The starting design is a 92-residue helical minibinder set against an HPt domain-containing protein from Nitrososphaerota. All structures here are modelled, and every verdict on binding comes from calculation, not experiment.

Target sequence: MSDEFIKIATNEINDDISQMERILESCINDETIKLNAEKFQKHTHKIKGLAPMMGKEELGSISALLDEIFKKFIQGEHFDGIFEVLLATIPAMKDSVMDAKYDLDSITNQVKNILSKQ

Starting design: DEYEEIREKIDELIEKLFEIRKGSNLEEIKEIFKELFSEIAPYLDDRIRKLLLAFDNSGEFYRKVESPDDDSYDDFIDFFDFILDRAIEKIQ

Modelled complex:
Amino acid sequence: MSDEFIKIATNEINDDISQMERILESCINDETIKLNAEKFQKHTHKIKGLAPMMGKEELGSISALLDEIFKKFIQGEHFDGIFEVLLATIPAMKDSVMDAKYDLDSITNQVKNILSKQ
Amino acid sequence: DEYEEIREKIDELIEKLFEIRKGSNLEEIKEIFKELFSEIAPYLDDRIRKLLLAFDNSGEFYRKVESPDDDSYDDFIDFFDFILDRAIEKIQ
């Protein structure tokens, strides 16, 4: 009963991550990530809003970092290495939804490193 | 337009929420949540209404208001932005 919010919120987040996986399948490099930045950002924005409310603070943090990267892409900035990082990050986000012990620290640091470089 | 007015109301209610919590008045907090829900509810599909009701029933809203961290205000803004975006998707 008290788990109903978690169940419904998990379904919403899984849908957004699945859409990001589909977008990633059409990408082959950093430039194709940039071309799809608006599509990605739509989903990171939603996950950023929902994940902290269900107690997924690390997932919320990664989503906020990705959201910032995609906003900067939309503004015309460039991020070397983002494609390879997303290949690791999006599956890790998916695995973390159902596994409370899934460790996101390494992935979070990789995303932070992308954002700190120009 | 109509959803921009609702977004502005949501922002005002969240600001009021964080001002009132300094007084530790749980009944005022509950009234603000009811007001937020009533402003959004006409625009939500059944799935999102159930999510909001489940959020209220979980006690997470009240717990986060009573013990906020540095991100709590922005987290609520982002959460209700998510809810409103889902409502807009249903309309379109």

The binder rests mainly on its third and fifth helices. Its L51, A54, F55, F76, F79 and F82 cover a largely nonpolar patch that includes target F5, I8, L50 and M53. Around that patch, binder R47 and R86 pair with target E12, binder D78 with target K48, and binder E89 with target K42 and K46. From the fourth helix, binder K64 reaches target E57.

The first mutant is S58A, on the binder's third helix, where the serine lies against target F5. Predicted affinity is lower, and the complex can no longer be modelled with confidence. Alanine removes only a hydroxyl, which may help shape the end of this helix, though the packing contact alone does not explain the loss. The start remains the working design.

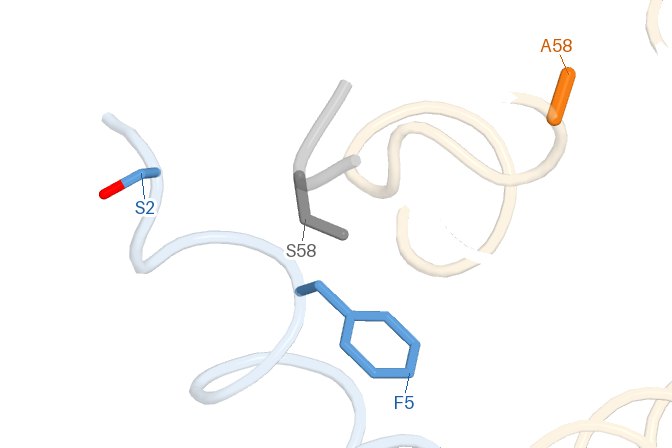
S58A laid onto the earlier pose near target S2 and F5, with the old side chain gray, the new one orange and target residues blue. These views use one predicted model apiece and draw its polar contacts as dashes; the text counts only contacts that most of the models share.

R47S shortens a third-helix arginine that forms a salt bridge with target E12. The mutant ranks about the same, and R47 stays. The serine hydrogen-bonds to E12, while binder F55 gains contact with target M1, binder F79 gains target F5, and binder K64 leaves target M53. A neutral polar partner for E12 appears sufficient in this setting.

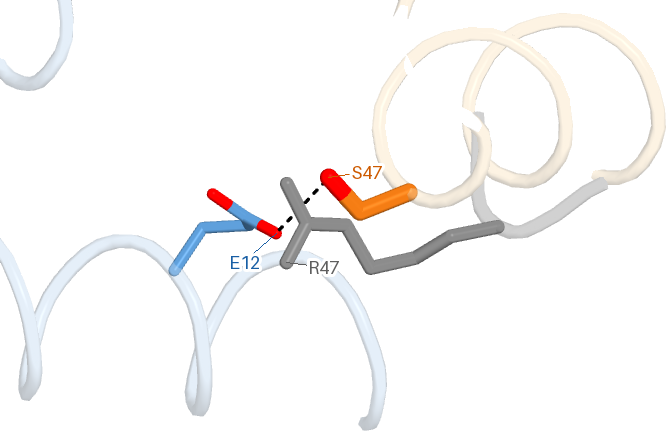
R47S beside target E12.

D85E lengthens a fifth-helix acid that hydrogen-bonds to target H45. Computed binding is essentially unchanged, so the mutation is not kept. Glutamate preserves the hydrogen bond and also packs against the histidine, but the added contact may be offset by the cost of ordering a more flexible side chain.

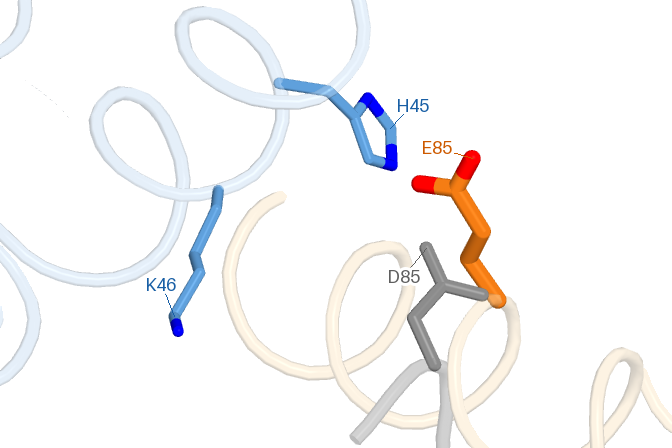
D85E with target H45 and K46.

F79I, F82M and E89V change the fifth helix together. Binder F79 sits on target G49, L50 and M53, binder F82 on target K46 and L50, and binder E89 pairs with target K42 and K46. Predicted affinity decreases sharply, with no reliable placement of the binder, and the set is dropped. Losing two broad rings and a charge at once probably undermines this face, but the blame cannot be divided.

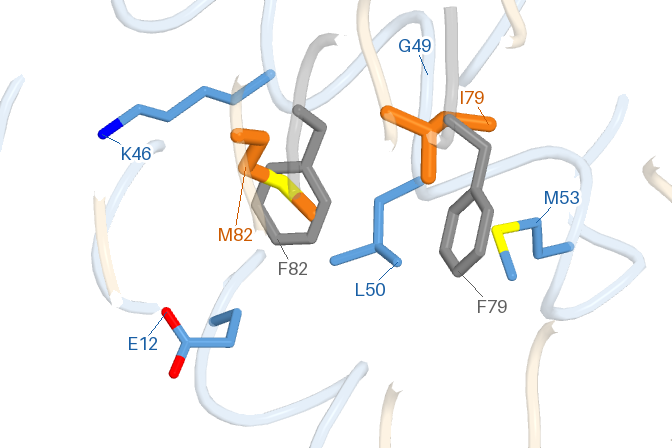
F82M and F79I with target E12, K46, G49, L50 and M53.

F82R alone replaces the binder ring that lies on target K46 and L50. This mutant is expected to be a much weaker binder and has no dependable pose, so F82 stays. Arginine would put a positive charge beside a lysine and a leucine, where phenylalanine offers a nonpolar surface that suits the carbon chains of both.

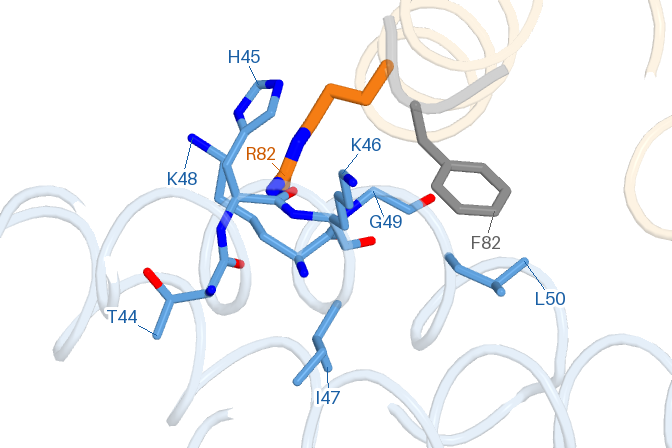
F82R laid onto the earlier pose, with the target stretch from T44 to L50.

The next mutant combines D75Y, F79S and E89W on the fifth helix. Binder D75 touches target P52 and lies near the like charge of target E57, while F79 covers the nonpolar patch and E89 meets the two target lysines. It ranks far lower, its docking is uncertain, and it is set aside. Serine would leave much of the patch uncovered and tryptophan cannot form salt bridges, although no single mutation is shown to be responsible.

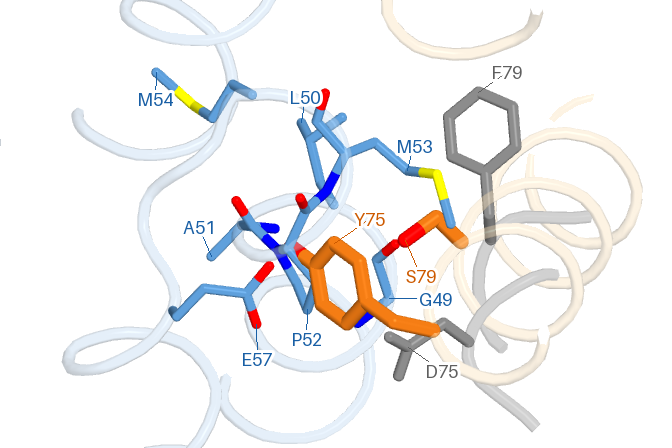
D75Y and F79S laid onto the earlier pose, with target G49 through M54 and E57.

A54Q, K64D and F76Y span three helices. Binder A54 sits against target E4 and F5, and binder F76 against target M53. Binder K64 also touches M53, hydrogen-bonds to the backbone of target P52 and pairs with target E57. Computed binding goes down steeply, no trustworthy pose emerges, and the working design stands. Charge reversal beside E57 is a plausible cause, as are crowding at position 54 and a new hydroxyl next to M53.

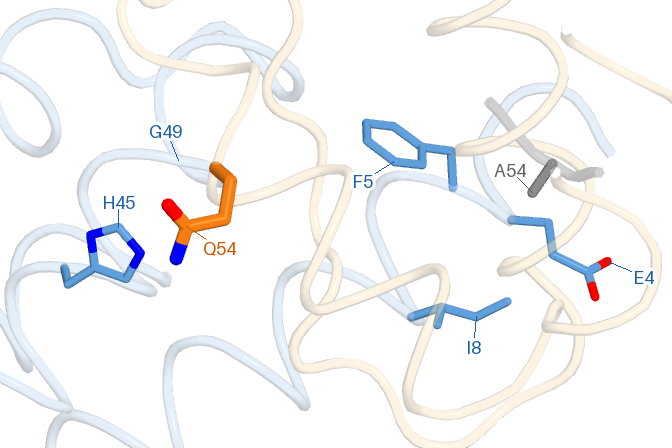
A54Q laid onto the earlier pose, with target E4, F5, I8, H45 and G49.

D78Y, D81S and E89D alter the acidic flank of the fifth helix. Binder D78 packs and pairs with target K48, D81 rests on target H45, and E89 bridges to target K42 and K46. Predicted affinity is much lower, the arrangement of the complex is unresolved, and none is retained. Removing two acids and shortening a third probably weakens the match to this basic stretch of the target.

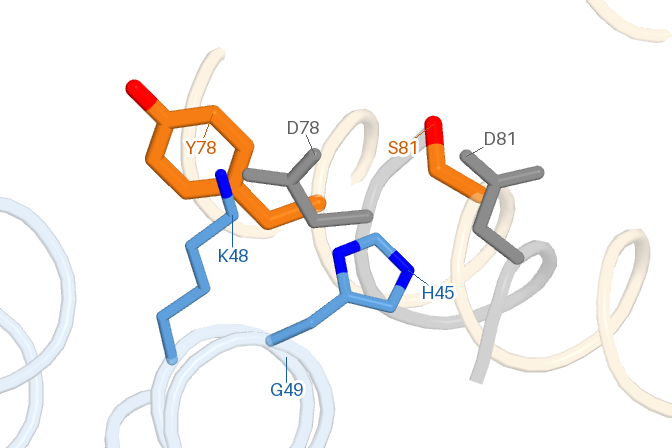
D78Y and D81S with target H45, K48 and G49.

L51I swaps in an isomer on the third helix, where the leucine packs against target F5, I8 and A9. Predicted affinity increases, and this mutant becomes the working design. The isoleucine meets target E12 and L50 instead, and binder R86 gains a hydrogen bond to the backbone of target K42. Branching closer to the backbone may let the binder settle more closely against the target helix that carries K42 and L50.

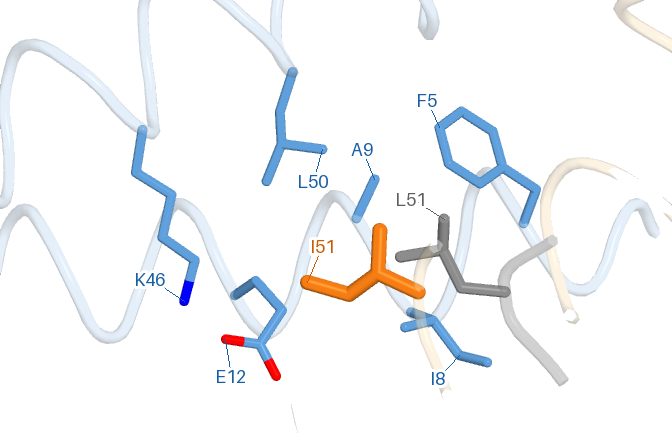
L51I with target F5, I8, A9, E12, K46 and L50.

F55G, made on the L51I design, removes a third-helix ring that touches target F5 and M53. The mutant ranks far lower and cannot be placed with confidence, so F55 is retained. Glycine probably leaves a gap between those two nonpolar residues, and its flexibility may also loosen the helix.

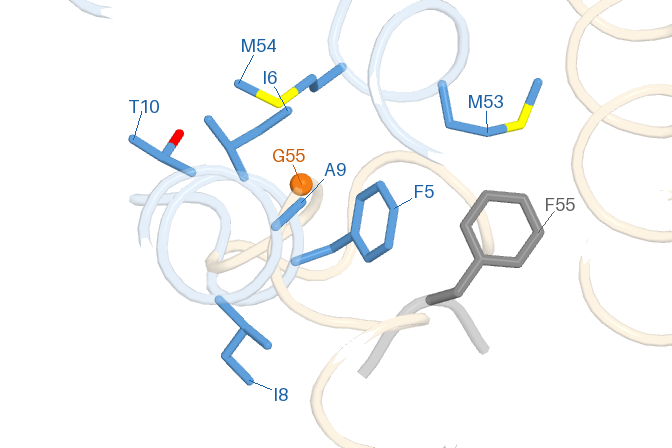
F55G laid onto the earlier pose, with nearby target residues including F5, I8, A9 and M53.

D75Y, D78M and F79I come next. In the working design, binder D75 lies on target P52 and M53 near E57, binder D78 on target K48, and binder F79 on target L50 and M53. Computed binding goes down, and the set is not adopted. The tyrosine only grazes P52 and M53, the methionine moves to P52, and the isoleucine keeps M53 but misses L50. Binder K64 also leaves M53, although binder E60 and F82 gain contacts with target M1 and G49, respectively. Poorer coverage of the patch seems to outweigh any relief of repulsion near E57.

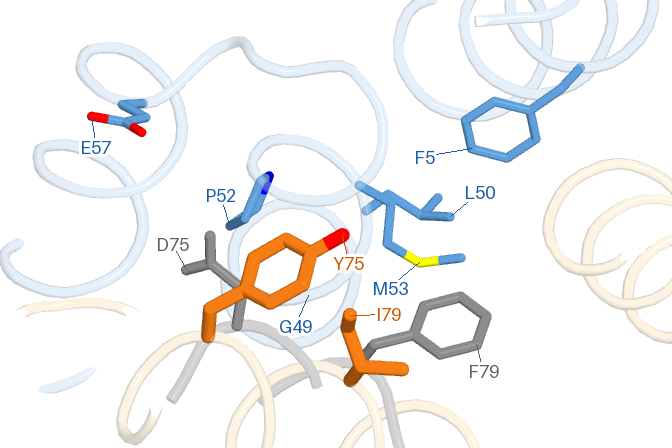
D75Y and F79I with target F5, G49, L50, P52, M53 and E57.

L53I, Y62K and I88Q fall on the binder's third, fourth and fifth helices, at positions with no steady target contact. This mutant is expected to be a stronger binder, and all three mutations join L51I in the working design. The new side chains also stay clear of the target. Elsewhere, binder E60 picks up target I6 and binder R47 stops packing on target E12. These contacts do not explain the gain, which may reflect an indirect effect on the binder's fold.

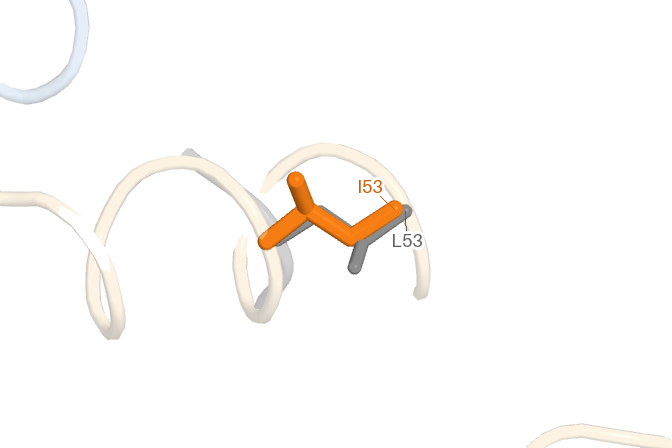
L53I, with no target residue close enough to be drawn.

I51M, R86H and E89A are then made together. Binder I51 touches target E12 and L50. Binder R86 packs on target K42 and hydrogen-bonds to its backbone, near target K46, while binder E89 forms a salt bridge with K42. Predicted affinity decreases greatly, and the working design is unchanged. Methionine reaches target F5, I8, A9 and L50, and binder D85 regains its hydrogen bond to target H45, but neither H86 nor A89 holds a steady contact. Binder R47 loses a salt bridge with target D15, and binder S58 leaves F5. Releasing K42 is a likely contributor that wider packing at position 51 does not make up for.

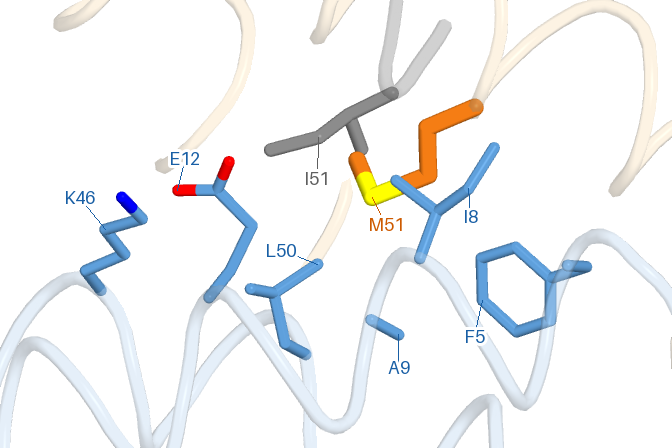
I51M with target F5, I8, A9, E12, K46 and L50.

S58G, F76Y and F79Y act on binder residues that touch target F5, target M53, and target L50 and M53, respectively. The mutant ranks far lower, gives no credible pose and is discarded. The tyrosine hydroxyls may be hard to accommodate against nonpolar side chains, but glycine at 58 could also contribute, since S58A alone lowers predicted affinity.

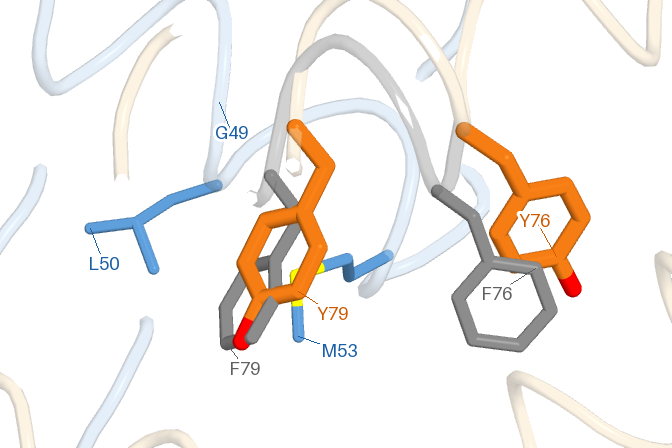
F79Y and F76Y with target G49, L50 and M53.

D71K, R86Q and K90N change charges along the fifth helix. Binder D71 sits near the like-charged target E57, R86 holds target K42, and K90 has no steady partner. Predicted affinity is lower, so the mutations are left behind. K71 forms a salt bridge with E57, but Q86 only brushes target K46 and N90 remains unengaged. Binder I51 trades target L50 for I8, binder E60 trades target I6 for M53, and binder R47 packs on target E12 but loses D15. Easing like-charge repulsion apparently does not repay these shifts and the lost hold on K42.

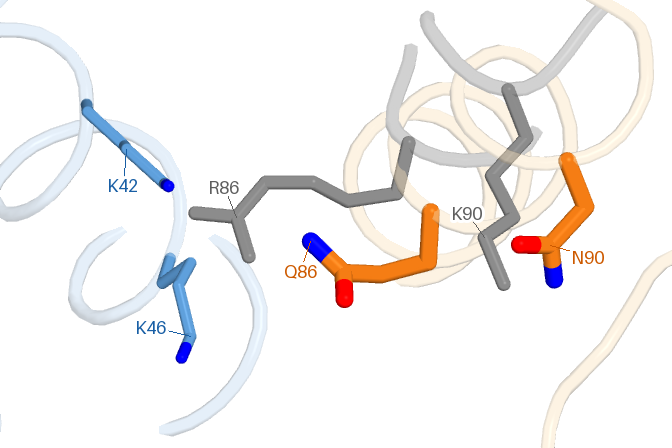
R86Q and K90N with target K42 and K46.

D85T replaces the fifth-helix aspartate, which in the working design packs against target H45. Computed binding goes up, and the mutation is carried forward. Threonine keeps that contact, while binder S58 moves from target F5 to S2 and binder E60 leaves target I6. Since glutamate makes no difference on the starting design, a compact neutral group may suit H45 better than either acid, though the contacts give no clear explanation.

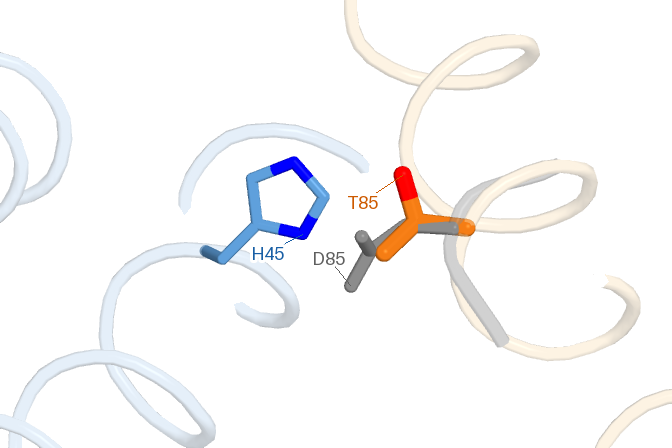
D85T beside target H45.

The best design overall carries L51I, L53I, Y62K, D85T and I88Q. It ranks far higher than the start, and its interface is predicted with confidence.

Final design: DEYEEIREKIDELIEKLFEIRKGSNLEEIKEIFKELFSEIAPYLDDRIRKILIAFDNSGEFKRKVESPDDDSYDDFIDFFDFILTRAQEKIQ

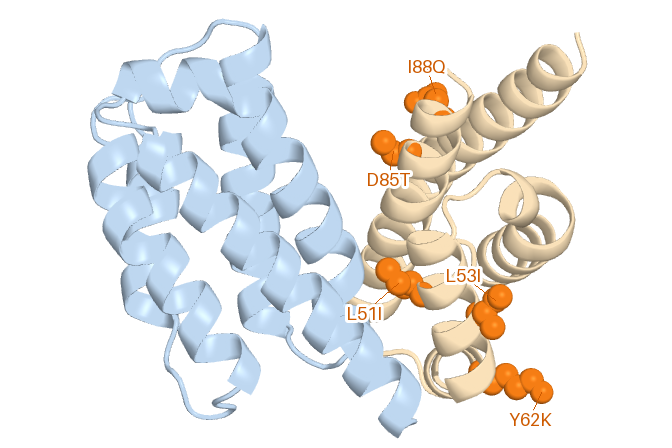
The final complex, with the target pale blue, the binder pale orange and the side chains that differ from the start as orange spheres.

Against this target, the predictions favor keeping F5, L50, M53 and the carbon chain of K46 covered by nonpolar groups. Binder F55 and F82 have the clearest support, because single mutations to glycine and arginine, respectively, sharply lower predicted affinity. Binder F76 and F79 also look best left as phenylalanine, though that evidence comes only from combined mutations. Isoleucine is favored at binder position 51, beside target E12 and L50, and serine at 58.

At the rim, the predictions favor threonine at binder position 85 against target H45 and, less directly, R86 and E89 on target K42 and D78 on target K48. Position 47 tolerates arginine or serine beside target E12, and positions outside the interface are worth varying. The changes to avoid are shrinking the aromatic core, placing charge within it, and giving up the hold on K42 merely to relieve nearby like charges.